Tuning a minibinder against a sigma factor region 4 protein from Patulibacter

A helical tryptophan, just past a proline-rich loop, is the most distinctive residue of the site considered here. The target is an RNA polymerase sigma factor 70 region 4 type 2 domain-containing protein from Patulibacter, and the binder is a helical miniprotein of 63 residues.

Target sequence: MAGRERWNEQLMAREVTVDEAAALLPWPQREALALLADGELGYSEIAGITGASRGSVARTVVAARIGIADRMGGTHVADELGRECWAAAIQIAAAIDGESWAIDGRLAAHRERCPRCRAAERGLEQATRACEAWRPDPPRPGWRERTLRRCGAGGIGRST

Starting binder: MDKEVLRLLKKVVPDNSPAEIVILYRKLAKKYGEKELIRAVKKIKSEEEKIKYLKKLIKELFQ

A model of the two together, with the target as the first chain:
Amino acid sequence: MAGRERWNEQLMAREVTVDEAAALLPWPQREALALLADGELGYSEIAGITGASRGSVARTVVAARIGIADRMGGTHVADELGRECWAAAIQIAAAIDGESWAIDGRLAAHRERCPRCRAAERGLEQATRACEAWRPDPPRPGWRERTLRRCGAGGIGRST
Amino acid sequence: MDKEVLRLLKKVVPDNSPAEIVILYRKLAKKYGEKELIRAVKKIKSEEEKIKYLKKLIKELFQ
Repeated sequence: MAGRERWNEQLMAREVTVDEAAALLPWPQREALALLADGELGYSEIAGITGASRGSVARTVVAARIGIADRMGGTHVADELGRECWAAAIQIAAAIDGESWAIDGRLAAHRERCPRCRAAERGLEQATRACEAWRPDPPRPGWRERTLRRCGAGGIGRST
Repeated sequence: MDKEVLRLLKKVVPDNSPAEIVILYRKLAKKYGEKELIRAVKKIKSEEEKIKYLKKLIKELFQ
């Protein structure tokens, strides 16, 4: 039973799916993940679309991914991270996303010594994999209907 | 992605989020061809007529 067969543990606990975890994110975080989903947009493009800075996008991506990993795993990694951990997490997420990001040697040393940073790194990698397998819908329901209303998609007669 | 077409789409559907506008752009580009879309919009003289054109394409996209 122990170690080789995990189905009993799965029956005792319901895992949060990536869809459920993403639905609980603040919508700016969900938006950033949706824009990253195809791999065609980098941080600079997302910043331009949203009117944010590139640094703000990087922070939002980290918050979104750690938030997903925490909800999927039942953990509280985000609550335990200090300023140096957050700075290191941004550098890690940028590397995962293929973004050029300034390397601070002090953060590299901190990252190697800090168990919280290692937990954040595992969470970032977990969420990245989960989001690659998941193609998110638009952030808000009803966007097709809102779009058509703006395009004058009314019936003939216009009496209604 | 063409910045002018995106700017115009923001004016067509200002209630949509940035992500929703990017998704709309990608769907239009897929249906009509991105180069063809950009070229057609560029040929139109006035911004108001560009917007009317994009509204027409969006309606066709969802039909």

All structures and all changes in binding are computed predictions, and none has been checked by experiment. Each trial mutates the best design so far, called the reference, and is carried forward only if it improves on it.

At the start, binder helix 2 lies against target Leu35, Asp38 and Trp143. The loop before it reaches target Arg140, Thr147 and Arg150, while binder helix 4 rests on the target's Trp143 to Ala153 stretch.

The first trial builds L8A/N16E from the starting design, and the variant is predicted to be the stronger binder. Binder position 8, in helix 1, has no steady target contact as leucine or alanine. In the loop, Asn16 donates or accepts a hydrogen bond with target Thr147, whereas Glu16 forms a salt bridge with target Arg146. The charge pair plausibly outweighs the polar contacts that binder Asp15 and Glu20 lose with target Arg140, although the two mutations are not separated. Both enter the reference.

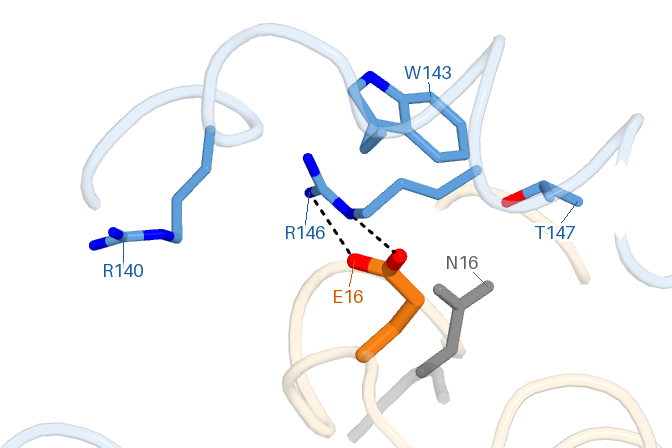
N16E near target Arg140, Trp143, Arg146 and Thr147, with the old side chain gray, the new one orange and target residues blue. The close-ups each come from a single predicted structure, whose polar contacts are dashed; a bond that most other predictions lack is treated as absent in the text.

The complex bearing S17T/K59E is likely much looser than the reference complex, and no reliable pose emerges. Binder Ser17, in the loop, only grazes target Trp27, while Lys59 in helix 4 packs on target Cys151. Threonine adds a branch near the backbone, and glutamate shortens the lysine chain and reverses its charge. Either could be responsible.

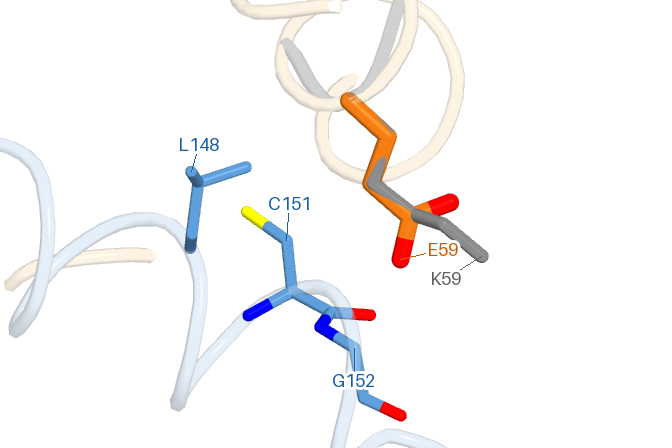
K59E laid onto the earlier pose, with target Leu148, Cys151 and Gly152.

Given K52E, the binder is expected to bind the target far better. Neither lysine nor glutamate at this helix 4 position touches the target steadily, so direct contacts do not explain the gain. The charge reversal may act indirectly, perhaps by suiting a site rich in arginine. Elsewhere, binder Lys3, Glu16 and Pro18 gain packing on target Ile49, Arg146 and Arg30, respectively. The reference becomes L8A/N16E/K52E.

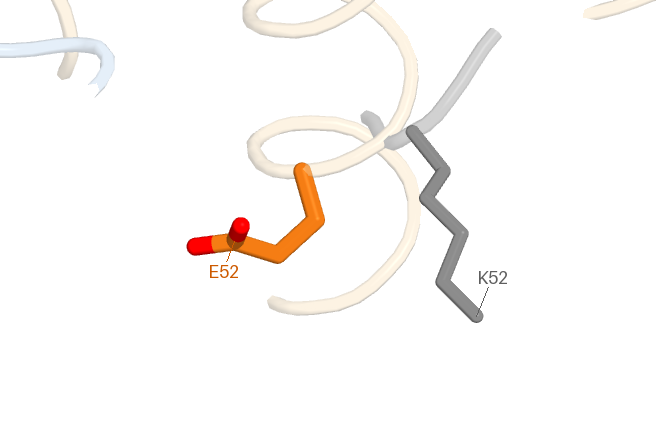
K52E, with no target residue close enough to be drawn.

Next comes K10L/R26Q, which is predicted to bind much more weakly than the reference and cannot be placed with confidence. Binder Lys10, in helix 1, pairs with target Glu31 and packs on target Ile49 and Thr50. Binder Arg26, in helix 2, holds target Asp38 through a salt bridge and a backbone hydrogen bond. Neutral replacements can keep neither charge pair, which probably accounts for the loss.

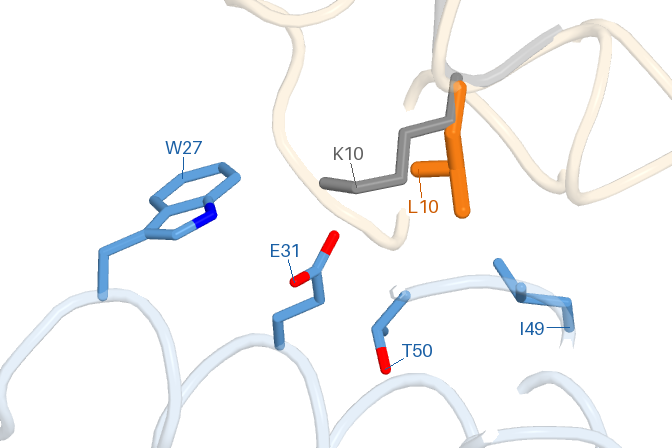
K10L laid onto the earlier pose, with target Trp27, Glu31, Ile49 and Thr50.

The V22N variant is modelled as by far the weaker binder, with no dependable pose. Binder Val22, in helix 2, packs on target Gly39. Glycine has no side chain, so a neighbor approaches its backbone closely. A compact nonpolar group seems to suit this spot better than an amide that needs hydrogen-bond partners.

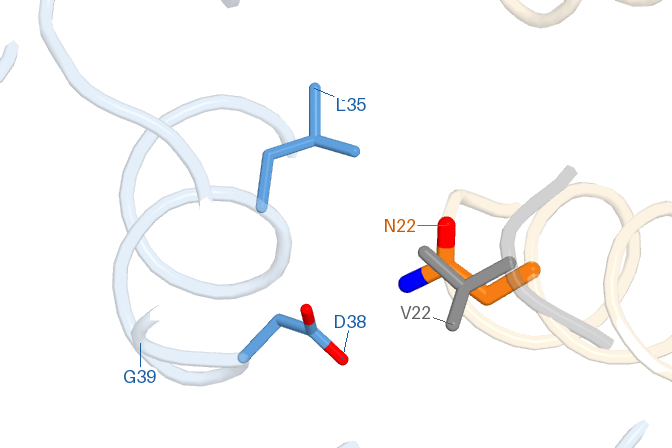
V22N with target Leu35, Asp38 and Gly39.

With I23L/I58V, the predicted complex is much looser and its arrangement uncertain. Binder Ile23, in helix 2, packs on target Pro139 and Trp143, and Ile58, in helix 4, on target Cys151. Leucine moves a branch and valine removes a carbon. Both remain hydrophobic, which suggests that shape matters at one or both positions.

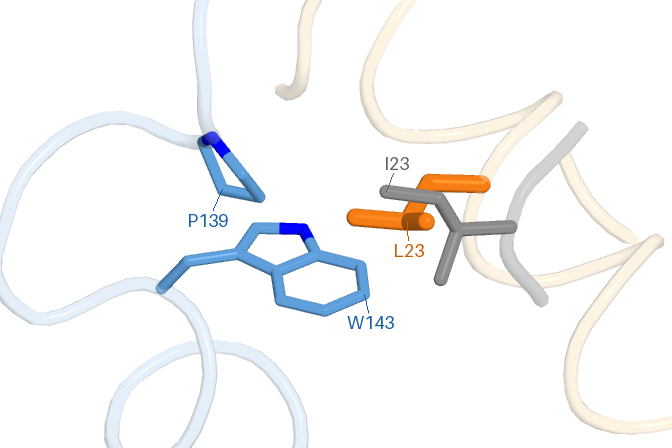
I23L with target Pro139 and Trp143.

A binder given K10E/D15E will likely bind far worse. Binder Glu10 has no steady contact, giving up the lysine's bridge to target Glu31 and its packing on Ile49 and Thr50. In the loop, binder Asp15 lies on target Trp27, uncomfortably near the like charge of Glu31, whereas Glu15 bridges to target Arg150 in a shifted pose. Binder Lys3 and Leu6 also lose packing. The new salt bridge apparently cannot repay the loosening of helix 1.

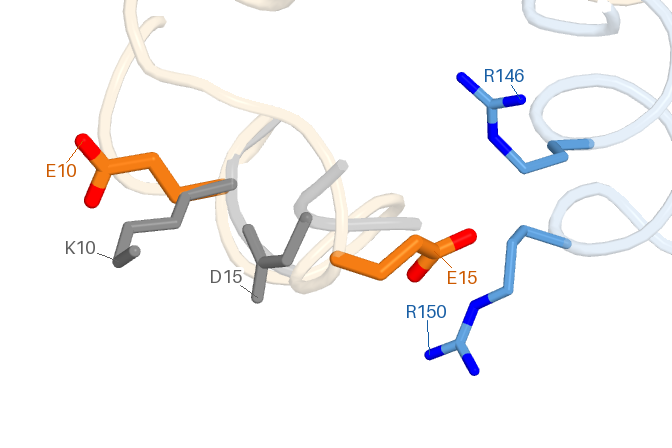
K10E/D15E, with the old binder laid onto the new pose beside target Arg146 and Arg150.

The following trial tests L6R/V22K, for which computed binding is much weaker and no convincing pose is found. Binder Leu6, in helix 1, packs on target Leu41 and Ile49, and Val22 sits against target Gly39. Each mutation puts a long, charged chain at a nonpolar contact, where it may be costly to bury. Their separate effects are unknown.

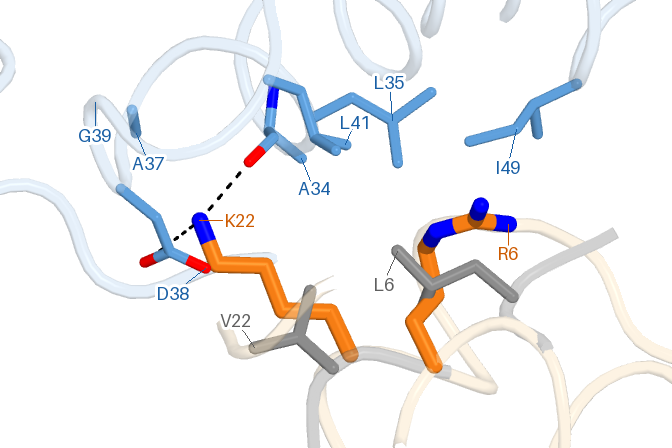
L6R/V22K with target Ala34, Leu35, Asp38, Gly39, Leu41 and Ile49.

Built from the same reference, I23M is predicted to be a much weaker binder, without a trustworthy pose. Here the change at binder position 23 stands alone. Methionine is unbranched and flexible, and probably fits against the rings of target Pro139 and Trp143 less firmly than the compact isoleucine.

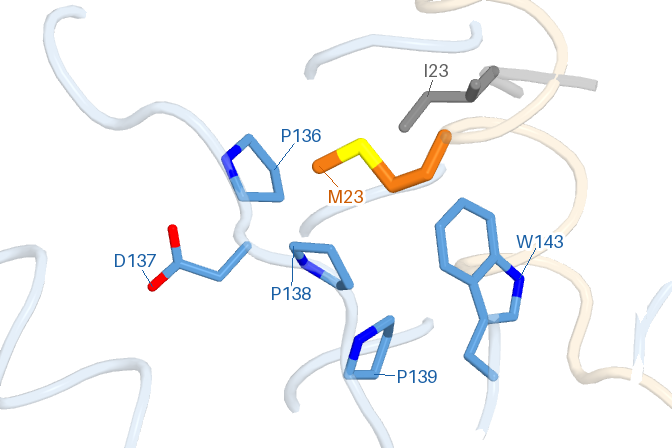
I23M with target Pro136 to Pro139 and Trp143.

The complex formed with R7A/E20I is likely far looser, and its geometry is unresolved. Binder Arg7, in helix 1, packs on target Ile49, which alanine may be too short to reach. Binder Glu20, in helix 2, both packs on and hydrogen-bonds to target Trp143. An isoleucine side chain cannot form that bond, so either mutation could contribute.

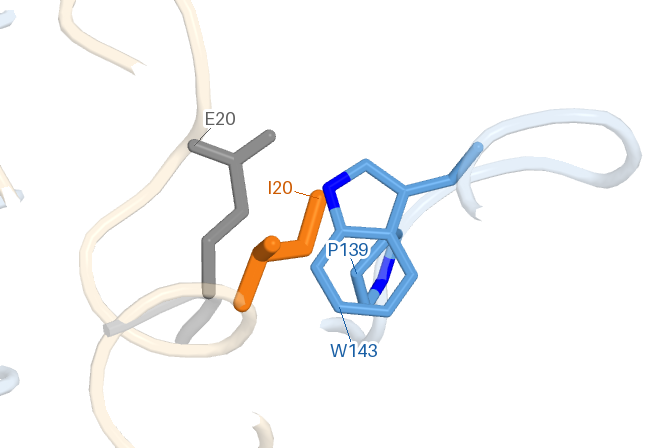
E20I laid onto the earlier pose, with target Pro139 and Trp143.

If helix 2 receives I21F/I23Y, the binder is expected to bind much worse. Binder Phe21 keeps the isoleucine's contact with target Leu35 and adds Ile49, while Tyr23 still packs on target Pro139 and Trp143. However, binder Pro14, Ser17 and Pro18 lose packing on target Trp143, Pro139 and Ala34, respectively. The larger rings may hold their own contacts at the expense of the neighboring loop.

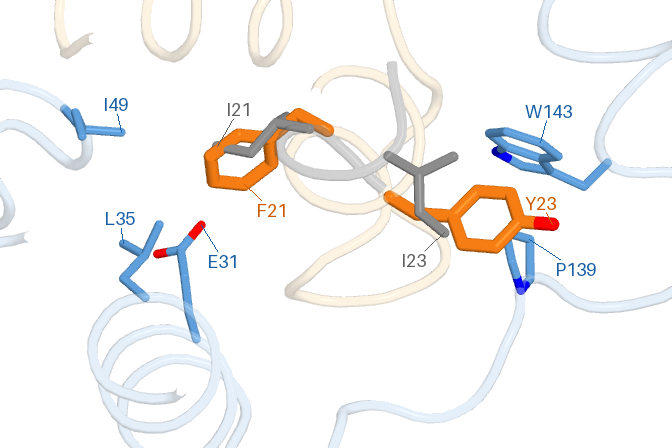
I21F/I23Y with target Glu31, Leu35, Ile49, Pro139 and Trp143.

The single mutation E16A gives much weaker predicted binding than the reference. Binder Glu16 packs on target Arg146 and pairs with its charge, whereas Ala16 merely brushes target Arg140. Binder Lys3 and Arg7 also leave target Ile49. This comparison isolates position 16 and supports the inference that its salt bridge helps seat the binder.

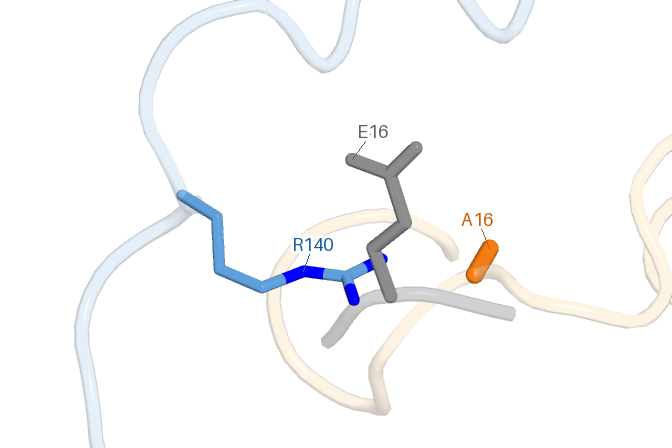
E16A, with the old binder laid onto the new pose beside target Arg140.

The P18L/R26Q variant is computed to be much the weaker binder, and no pose is well supported. Binder Pro18, at the end of the loop, packs on target Trp27, Arg30 and Ala34. Leucine is bulkier and lacks the ring that restrains the backbone. Gln26 again removes the charge that pairs with target Asp38, so the loss cannot be assigned to position 18 alone.

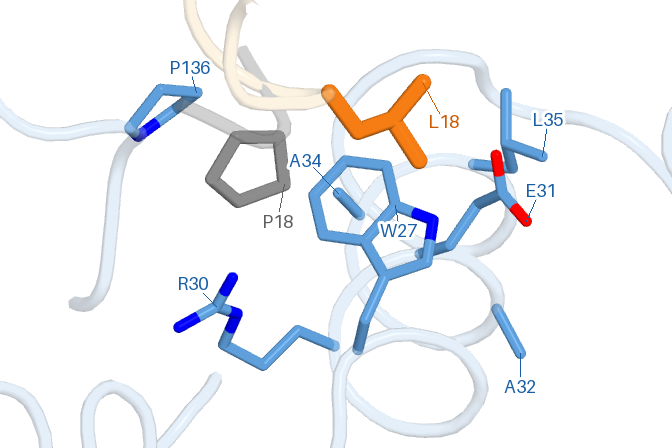
P18L with target Trp27, Arg30, Glu31, Ala34, Leu35 and Pro136.

Bearing S17Y, the binder likely forms a far looser complex. In the current reference, binder Ser17 hydrogen-bonds to the backbone of target Asp137 and packs on Pro139. Tyr17 instead lies on target Trp27 and Arg140, and several helix 1 contacts disappear. The ring is probably too large to place its hydroxyl where serine does.

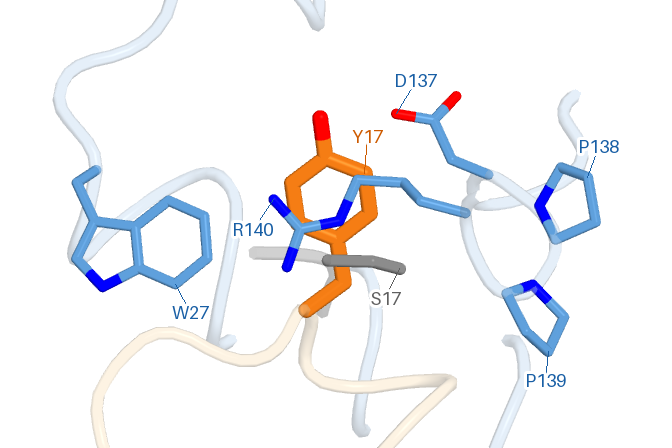
S17Y with target Trp27 and Asp137 to Arg140.

With V22I/K55T, the design is expected to bind far worse. The pose shifts, and binder Ile22 only skims target Ala34, Leu35 and Asp38 instead of packing on Gly39. In helix 4, Thr55 keeps the contact with target Cys151 but loses the lysine's hydrogen bond to the backbone of target Arg150. Extra bulk at position 22, shorter reach at position 55, or both may be at fault.

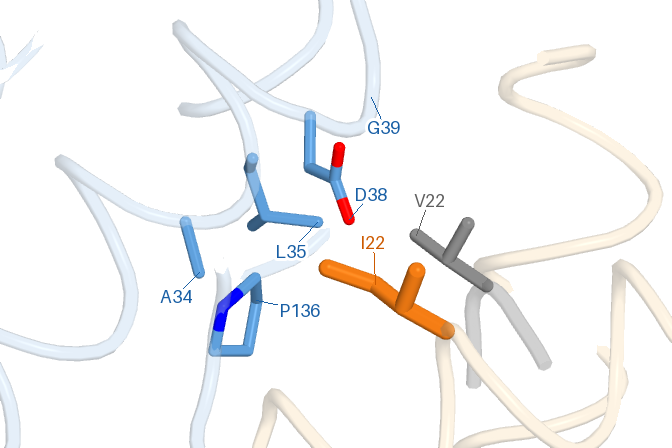
V22I with target Ala34, Leu35, Asp38, Gly39 and Pro136.

Tested alone, E20V is predicted to bind much more weakly than the reference. Binder Val20 packs on target Trp143 and Pro139, but the glutamate's hydrogen bond to the tryptophan is gone, and binder Lys3 and Arg7 lose target Ile49. Together with the variant containing Ile20, this suggests that nonpolar packing cannot replace a polar partner for Trp143.

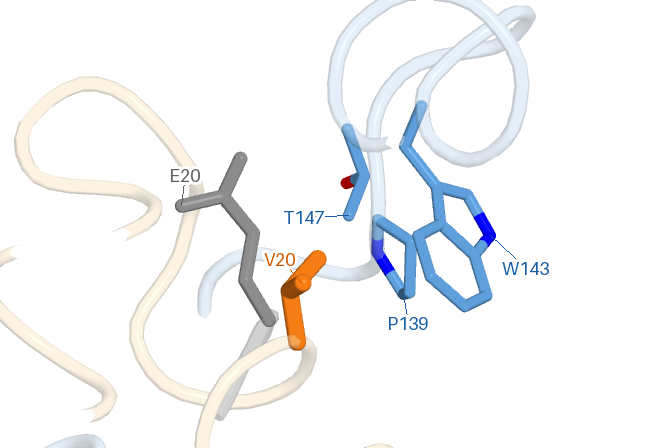
E20V with target Pro139, Trp143 and Thr147.

The S17D variant is modelled as a far weaker binder. Binder Asp17 hardly reaches target Arg140 and loses the serine's contacts with target Asp137 and Pro139. Nearby, binder Pro14 comes away from target Trp143 and Arg146. A carboxylate cannot donate a hydrogen bond as a hydroxyl can, and all the replacements at position 17 are consistent with a need for a very small polar group.

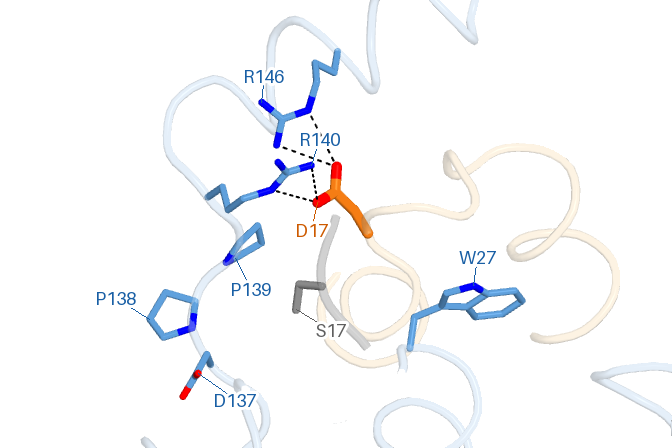
S17D with target Trp27, Asp137 to Arg140 and Arg146.

The complex bearing L24F is likely much looser than the reference complex. Binder Leu24, in helix 2, packs on target Trp143, and Phe24 keeps that contact while adding target Thr147. Yet binder Pro14 loses Trp143 and Pro18 loses target Ala34. As with I21F/I23Y, added aromatic bulk appears to unseat the loop.

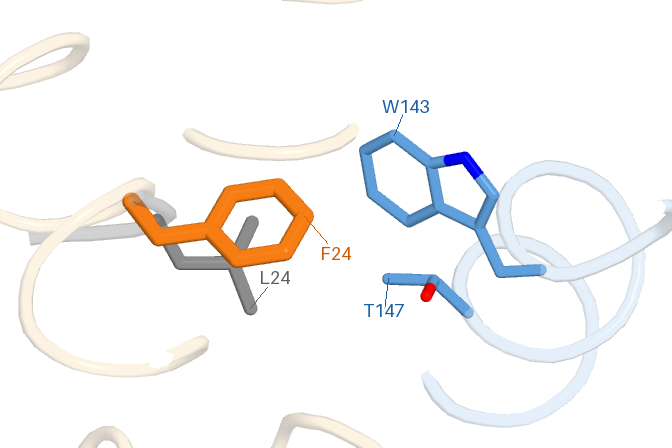
L24F with target Trp143 and Thr147.

The best design overall is L8A/N16E/K52E, which has a confidently modelled interface and is predicted to bind far better than the starting design.

Final binder: MDKEVLRALKKVVPDESPAEIVILYRKLAKKYGEKELIRAVKKIKSEEEKIEYLKKLIKELFQ

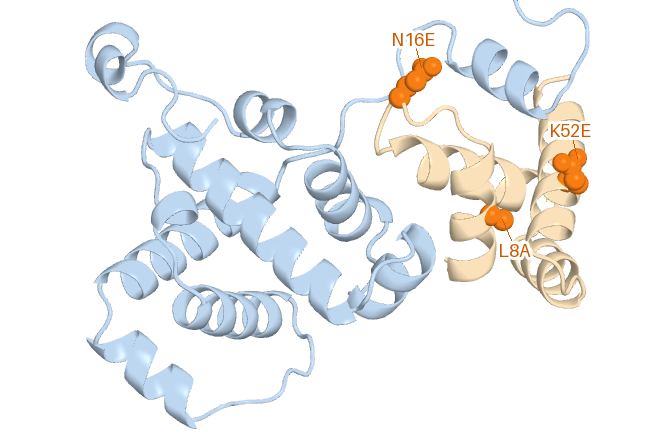
The final complex, with the target pale blue, the binder pale orange and the side chains that differ from the start shown as orange spheres.

The predictions favor a binder that surrounds target Trp143 with closely fitted side chains: Pro14, Ile23, Leu24 and a hydrogen-bonding Glu20. They also favor an acidic residue at binder position 16 for target Arg146, a small hydroxyl at 17 for the backbone of target Asp137, and a compact valine at 22 against target Gly39. Glutamate is preferred to lysine at binder position 52, although it makes no steady contact.

With less certainty, because they were changed only in pairs, the predictions favor basic residues at binder positions 10 and 26 for target Glu31 and Asp38. The same holds for Leu6 and Arg7 against target Ile49, Pro18 against target Trp27, and Lys55, Ile58 and Lys59 around target Cys151. The changes to avoid are those that remove these charge pairs, replace polar partners with nonpolar groups, or enlarge and reshape the fitted side chains of helix 2 and its preceding loop. In these models, a new local contact is often accompanied by a poorer fit elsewhere.